The target is methylated-DNA--protein-cysteine methyltransferase from Bacteroidota, possibly a single domain of it.

Target sequence: MEESQTMPTRKKTSQRKSKEHNFFEDVYEVVKLIPKGRVTSYGAIARYLGTKMSARMVGWAMNAAHTQKIAAHRVVNSQGLLTGKHHFKTPTAMQRALEKDGVKVIKDKVVDFQDRLWDPSQELI

Starting nanobody (VHH), numbered sequentially along the chain: QLQLVESGGGLVQAGGSMRLSCAASRNVVGYQVGWHRQAPGKQRELVAKIRFGRPDYADSVKGRFTISRDNTKNTVYLQMNSLKVEDTAVYYCAAEHLVTGQTYWGQGTQVTVSS

A model of the two together, with the target as the first chain:
Amino acid sequence: MEESQTMPTRKKTSQRKSKEHNFFEDVYEVVKLIPKGRVTSYGAIARYLGTKMSARMVGWAMNAAHTQKIAAHRVVNSQGLLTGKHHFKTPTAMQRALEKDGVKVIKDKVVDFQDRLWDPSQELI
Amino acid sequence: QLQLVESGGGLVQAGGSMRLSCAASRNVVGYQVGWHRQAPGKQRELVAKIRFGRPDYADSVKGRFTISRDNTKNTVYLQMNSLKVEDTAVYYCAAEHLVTGQTYWGQGTQVTVSS
């Protein structure tokens, strides 16, 4: 029986879609764990979930999450910048949500970002 | 160093229900926690597992069993409904650390389903 190269399309397509769905769901579950007053980065989530090259895919999962009941405002880039803000309802909605958490933002950057950083690889040991 | 203690097993009539509990000695949010079972003369098999809040089930128990977790009590549950004689086994809790892969096992609890 052939493996990944020539497997029937139905079975491999279903398994791949299920694995991609599981990755997005894993991203959302990790985001739910970010404490109020803390933030994390796309890369930190990707490293925790074992997909080093998936920081971009974490971004795609976050873009698809606008209807999800998760604290998407707590995910920023590796420099603490609110690069995802344009996926929120208004241009300032992400900053306002962070400030409601007690996280100060100036010029789209989280103030004291290193102190605010919640790294799941370190926090979920 | 992570200790797991199963409870809730016993004797139940076919068609009945039972809930197993797996109490962890500390927080297991960063673990995939699962239930395995071993019937006499058979290999141990995965029954259900939960990764964060996402469950996954063996085909033989889908629709009858539900795994859930309560992180405030460090406990994972297996609700078993519509039990069958073939569900008779020793049930083991296992926790696999998502970062390190280290796996811890409980001592097991007997579930016996009588017709």

All structures and changes in binding described here are computational predictions, and none has been checked by experiment.

Step 1 applies F52V/R54N to the starting design, and predicted binding is sharply reduced. In the binder's CDR2, Phe52 lies against target Glu29, Val30, Leu33 and Tyr48, while Arg54 forms a salt bridge with target Asp26. The substitutions remove both an aromatic ring and a positive charge, and the variant has no reliable bound pose. Either loss could be responsible. The starting design remains the incumbent.

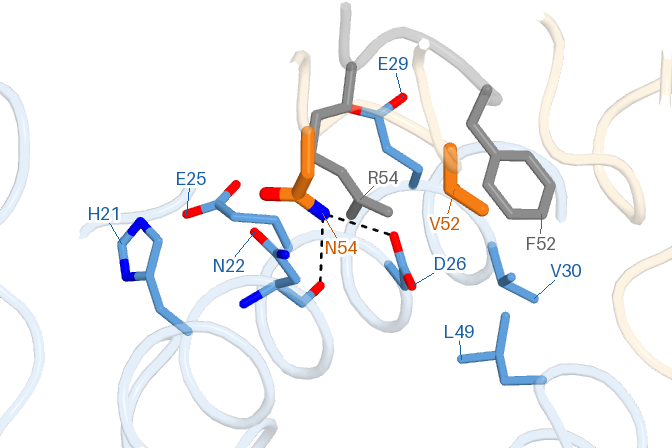
F52V/R54N, with old side chains in gray, new ones in orange and target residues, including Asp26, Glu29 and Val30, in blue. Throughout, dashed lines are the polar contacts of just the one model drawn; only those that persist from model to model count as bonds in the text.

Step 2, F52I/H97I, greatly reduces predicted binding. Binder His97, in CDR3, only grazes target Leu124 and Ile125, so the more extensively packed Phe52 seems the likelier loss, although the pair does not separate them. The variant cannot be placed on the target with confidence and is dropped.

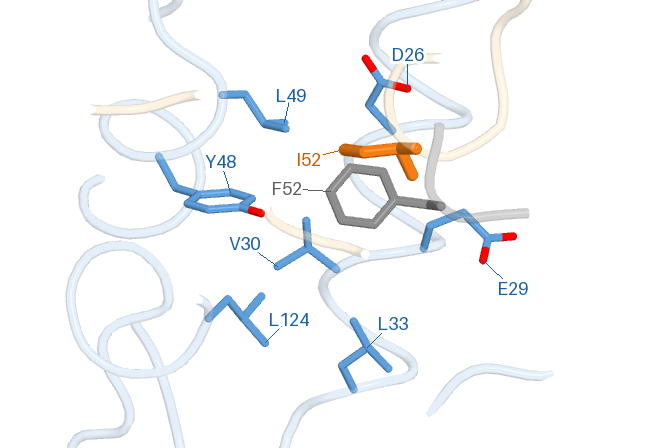
F52I among target residues including Glu29, Val30, Leu33 and Tyr48.

With V99A in step 3, predicted binding is essentially unchanged. Alanine at this CDR3 position still rests on target Tyr48, suggesting that valine's extra bulk is dispensable. Elsewhere, binder Arg26 gains a hydrogen bond to the backbone of target Ile125, and binder His97 packs against that residue and bonds to the backbone of target Leu124. These additions bring no net benefit, and Val99 stays.

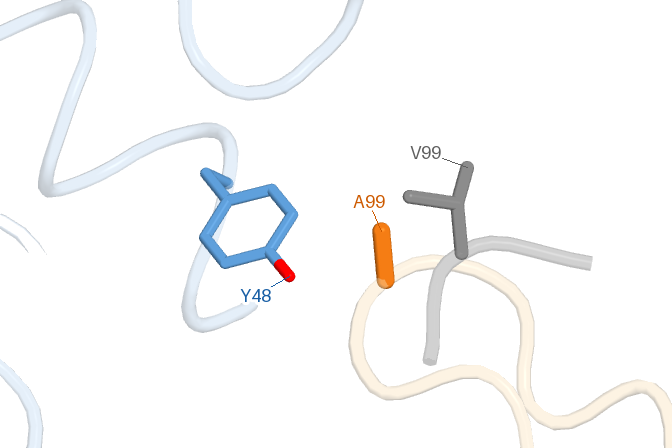
V99A beside target Tyr48.

Step 4 tests F52N alone, and predicted binding is severely reduced. A small polar amide replaces the ring that met target Val30, Leu33 and Tyr48, and no dependable pose remains. Changing binder Phe52 is therefore enough to undo the modelled complex, probably because asparagine covers this largely nonpolar patch poorly.

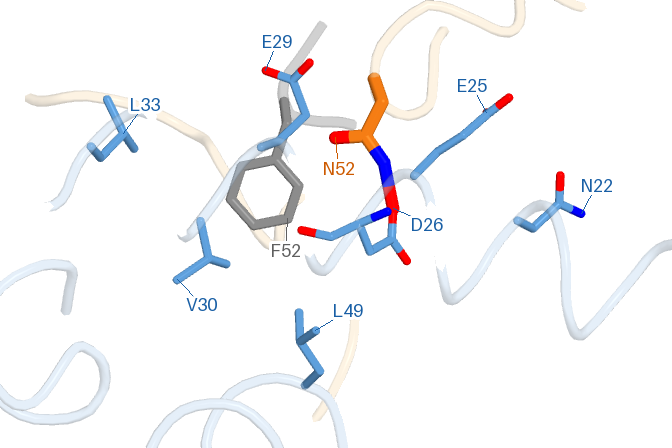
F52N with target Asp26, Glu29, Val30 and Leu33.

In step 5, G30L/R54N leaves predicted binding much reduced. Binder Gly30, in CDR1, only brushes target Tyr48 and Leu124, but there may be no room for leucine there. Asn54 also cannot reproduce the salt bridge to target Asp26. With simultaneous changes and no trustworthy pose, crowding and charge loss cannot be told apart.

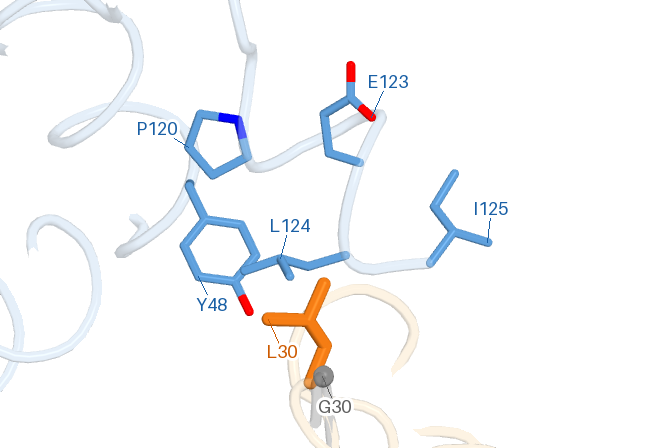
G30L laid onto the earlier design's pose, near target Tyr48, Leu124 and Ile125.

Step 6 is F52L, and predicted binding is greatly reduced. Leucine keeps the binder position hydrophobic, yet the packing around target Val30, Leu33 and Tyr48 gives way to an uncertain placement. Hydrophobicity alone appears insufficient, and the site may need the breadth and flatness of the phenyl ring.

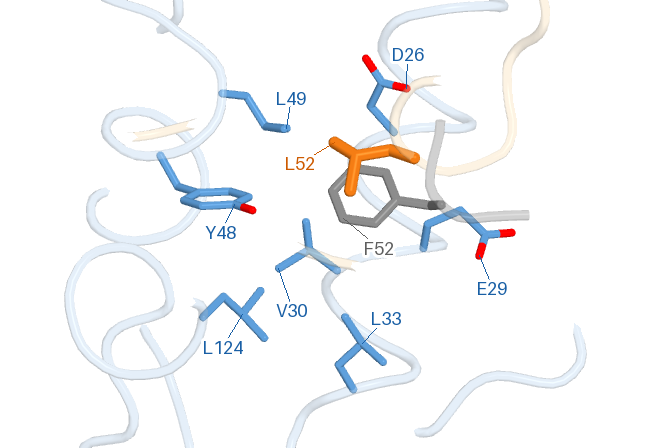
F52L facing target Val30, Leu33, Tyr48 and Leu49.

Step 7 combines R26T/G30H in CDR1, with heavily reduced predicted binding. The original contacts are marginal, binder Arg26 with target Ile125 and binder Gly30 with target Tyr48 and Leu124, and do not explain why a credible pose disappears. As in step 5, a bulky residue replaces glycine, hinting at a need for space or backbone freedom, but neither step isolates it.

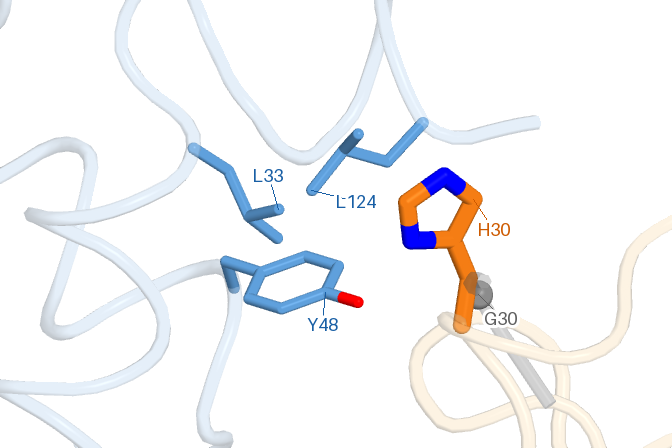
G30H near target Leu33, Tyr48 and Leu124.

R51K, in step 8, leaves predicted binding about the same. Lysine at this CDR2 position packs against target Asp26 and forms a salt bridge with it, just as arginine does. A long, positively charged side chain seems sufficient here. The incumbent keeps Arg51.

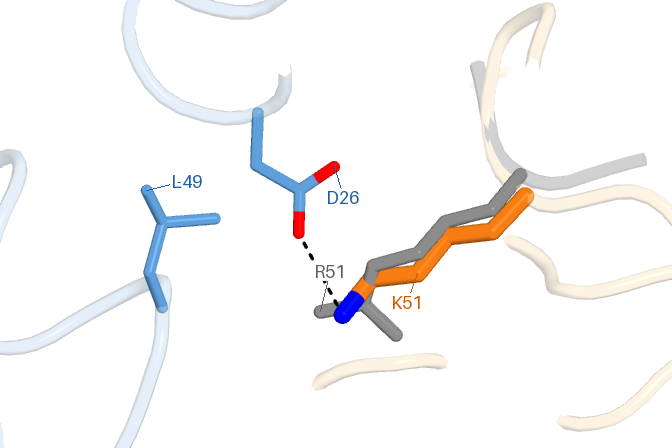
R51K with target Asp26 and Leu49.

Step 9 introduces G53N, and predicted binding is improved. Binder Gly53 hardly reaches target Glu29, whereas asparagine makes a hydrogen bond to it. An amide donor suits this carboxylate and plausibly extends the polar contacts of CDR2 along the acidic helix. Binder His97 also settles against target Ile125, which may contribute. The G53N variant becomes the incumbent.

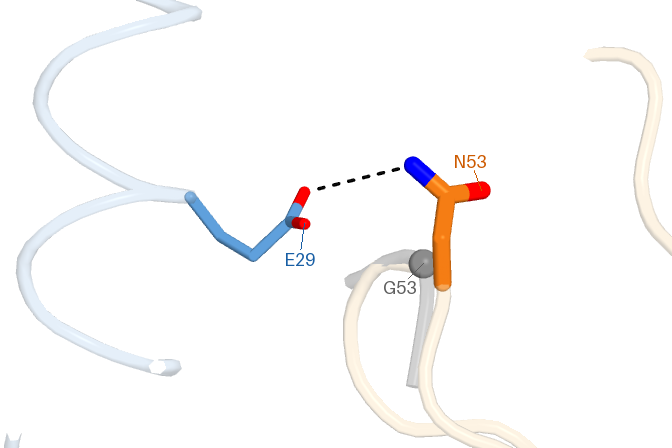
G53N next to target Glu29.

After H97N in step 10, predicted binding is effectively unchanged. Binder His97 packs against target Ile125, while the smaller asparagine only skims target Leu124 and Ile125. The backbone of binder Gly30 gains a hydrogen bond to target Tyr48, but binder Phe52 leaves target Leu33 and binder Asn53 loses its bond to target Glu29. The gains and losses may cancel, and the substitution is not adopted in this step.

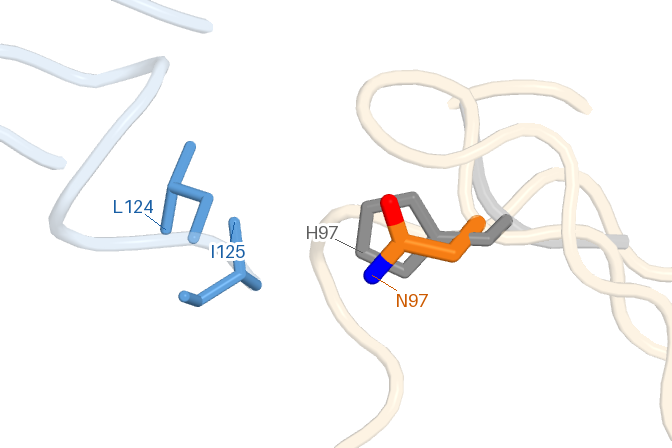
H97N beside target Leu124 and Ile125.

Step 11 makes F52Y, and predicted binding is sharply reduced. In the incumbent, binder Phe52 is surrounded by target Asp26, Glu29, Val30, Leu33, Tyr48 and Leu49. Tyrosine adds only a hydroxyl, yet no reliable pose survives. The site probably lacks either the room or a suitable partner for a polar group at the ring's tip.

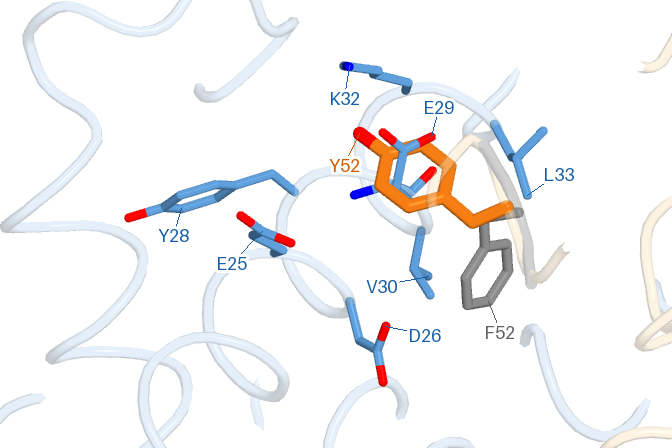
F52Y laid onto the earlier design's pose, with target Asp26, Glu29, Val30 and Leu33.

In step 12, R51L/R54K greatly reduces predicted binding. Binder Arg51 pairs with target Asp26, and binder Arg54 bridges target Glu25 and Asp26 while leaning on target Asn22. Leucine removes one charge, and lysine keeps the other but lacks the broad guanidinium group suited to spanning neighboring carboxylates. The variant has no convincing placement, and either substitution could be the cause.

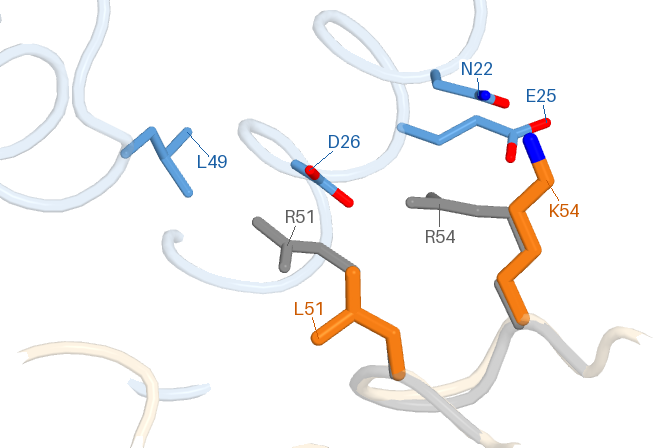
R51L/R54K laid onto the earlier design's pose, with target Asn22, Glu25, Asp26 and Leu49.

Step 13 pairs N53V/V99I, and predicted binding is reduced by a wide margin. Binder Val53 touches target Glu29 but cannot supply asparagine's hydrogen bond. Binder Ile99 retains target Tyr48 and also reaches target Ser121, while binder Phe52 slips off target Leu33. A nonpolar group beside a carboxylate may be costly, or the branched side chains may shift the loops, but the contacts alone do not account for so large a drop.

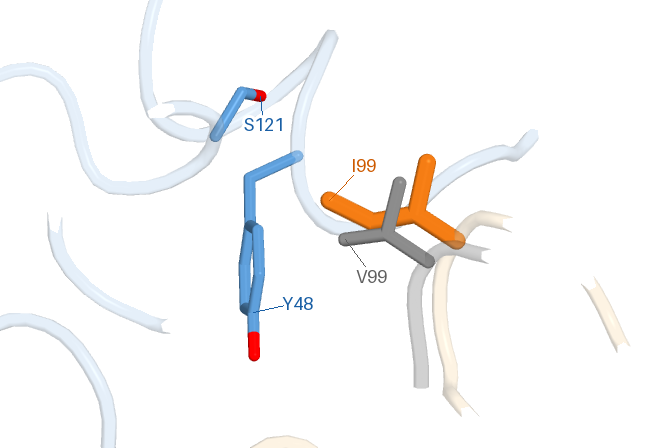
V99I with target Tyr48 and Ser121.

With Q32P/H97N in step 14, predicted binding is improved. Neither glutamine nor proline at binder position 32, in CDR1, makes lasting contact with the target, and binder Asn97 rests on target Ile125 as histidine did. Binder Tyr31 now meets target Ile125, binder Val99 reaches target Ser121, and the backbone of binder Gly30 bonds to target Tyr48. As in step 10, binder Phe52 loses target Leu33 and binder Asn53 loses its bond to target Glu29.

Because H97N alone is neutral on the same incumbent, the gain points to proline, acting by itself or together with Asn97. Its restricted backbone may hold CDR1 in a favorable shape. Both substitutions join G53N in the new incumbent.

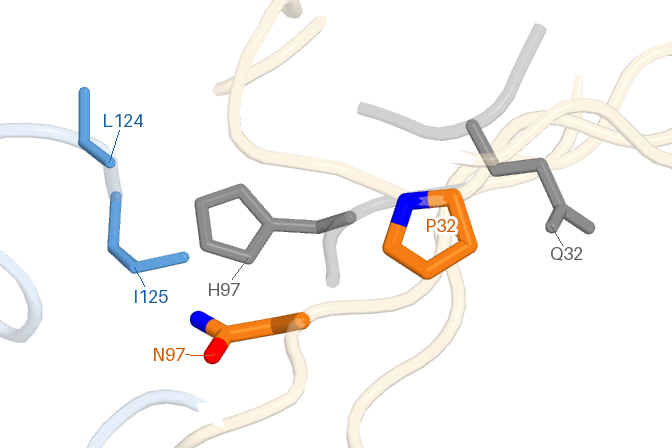
Q32P/H97N with target Leu124 and Ile125.

Step 15 tries Y31F/N97H, and predicted binding is reduced. Both new binder residues still lie against target Ile125. Binder Phe52 and Leu98 even gain packing with target Tyr48, and binder Arg54 adds a hydrogen bond to the backbone of target Asn22. The contacts do not explain the decline, which cannot be assigned to either substitution. Tyr31 and Asn97 stay.

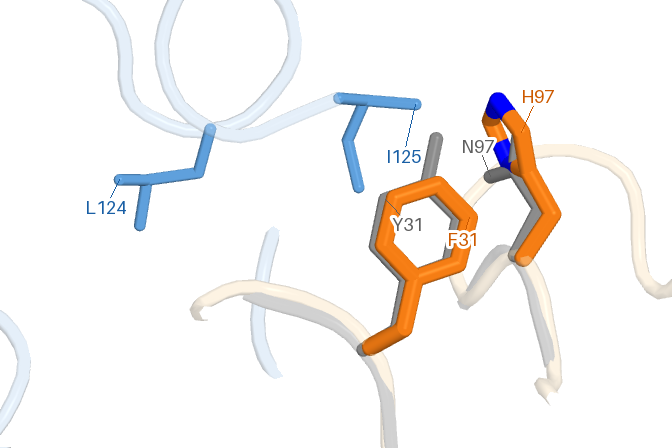
Y31F/N97H near target Leu124 and Ile125.

Step 16 repeats F52Y on the current incumbent, and predicted binding is again severely reduced. Binder Phe52 now packs steadily only against target Asp26 and Glu29, yet tyrosine still leaves the complex without a dependable pose. The hydroxyl appears just as unwelcome when the ring looks less enclosed.

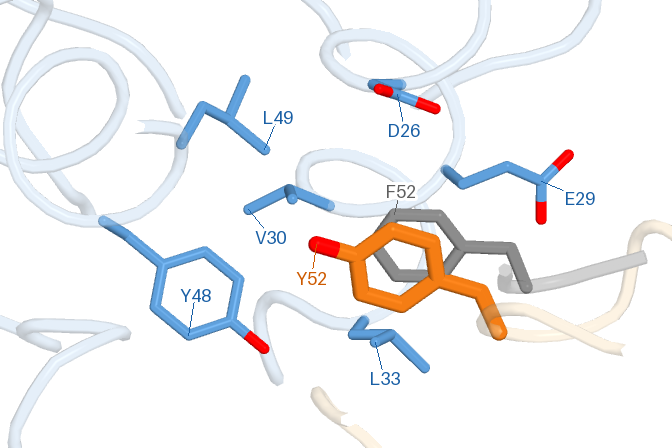
F52Y among target Asp26, Glu29, Val30, Leu33 and Tyr48.

In step 17, R54H reduces predicted binding. Binder His54 packs against target Asn22 and Asp26 and hydrogen-bonds to the latter, but arginine's salt bridges to target Glu25 and Asp26 are gone. Binder Arg51 picks up a bond to the backbone of target Tyr48 and packing with target Leu49, without making up the difference. A shorter, mostly neutral side chain is presumably a poorer match for this acidic patch, and Arg54 is retained.

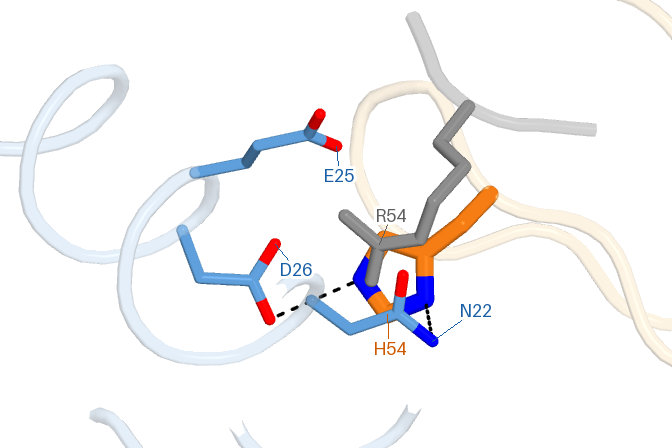
R54H with target Asn22, Glu25 and Asp26.

The best design overall carries Q32P/G53N/H97N. Its predicted binding is greatly improved over the start, and its interface is modelled with moderate confidence.

Final sequence: QLQLVESGGGLVQAGGSMRLSCAASRNVVGYPVGWHRQAPGKQRELVAKIRFNRPDYADSVKGRFTISRDNTKNTVYLQMNSLKVEDTAVYYCAAENLVTGQTYWGQGTQVTVSS

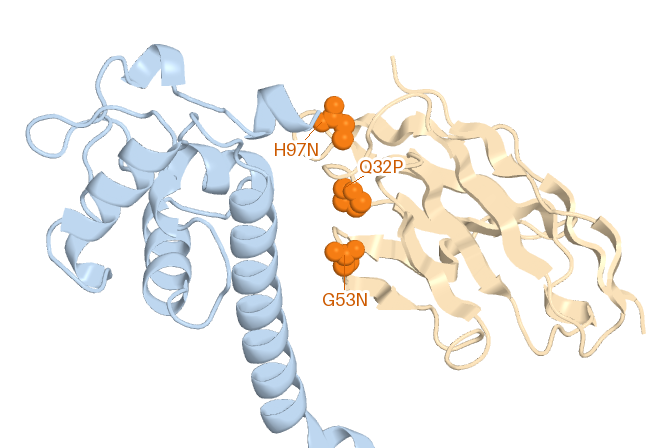
The whole final complex, with the target in pale blue, the binder in pale orange and side chains that differ from the start as orange spheres.

The predictions favor a binder whose CDR2 combines a phenyl ring with positive charge along the target's acidic helix. Binder Phe52, against target Asp26 and Glu29, is the clearest requirement, since leucine, asparagine and tyrosine each remove any reliable pose. Binder position 51 accepts arginine or lysine opposite target Asp26, while position 54 does best as arginine, spanning target Glu25 and Asp26. Asparagine is preferred to glycine at binder position 53, although its bond to target Glu29 does not persist in the best design.

Beyond CDR2, the favored arrangement places binder Val29 on target Leu33, the backbone of binder Gly30 against target Tyr48, and binder Tyr31 and Asn97 on target Ile125, with binder Pro32 probably helping through loop shape. A small nonpolar residue at binder position 99 suffices to meet target Tyr48. The predictions argue against replacing Phe52 or giving up the charge of Arg54. Less certainly, because these changes appear only in pairs, they also disfavor bulk at binder position 30, nonpolar residues at positions 51 and 53, and Y31F/N97H.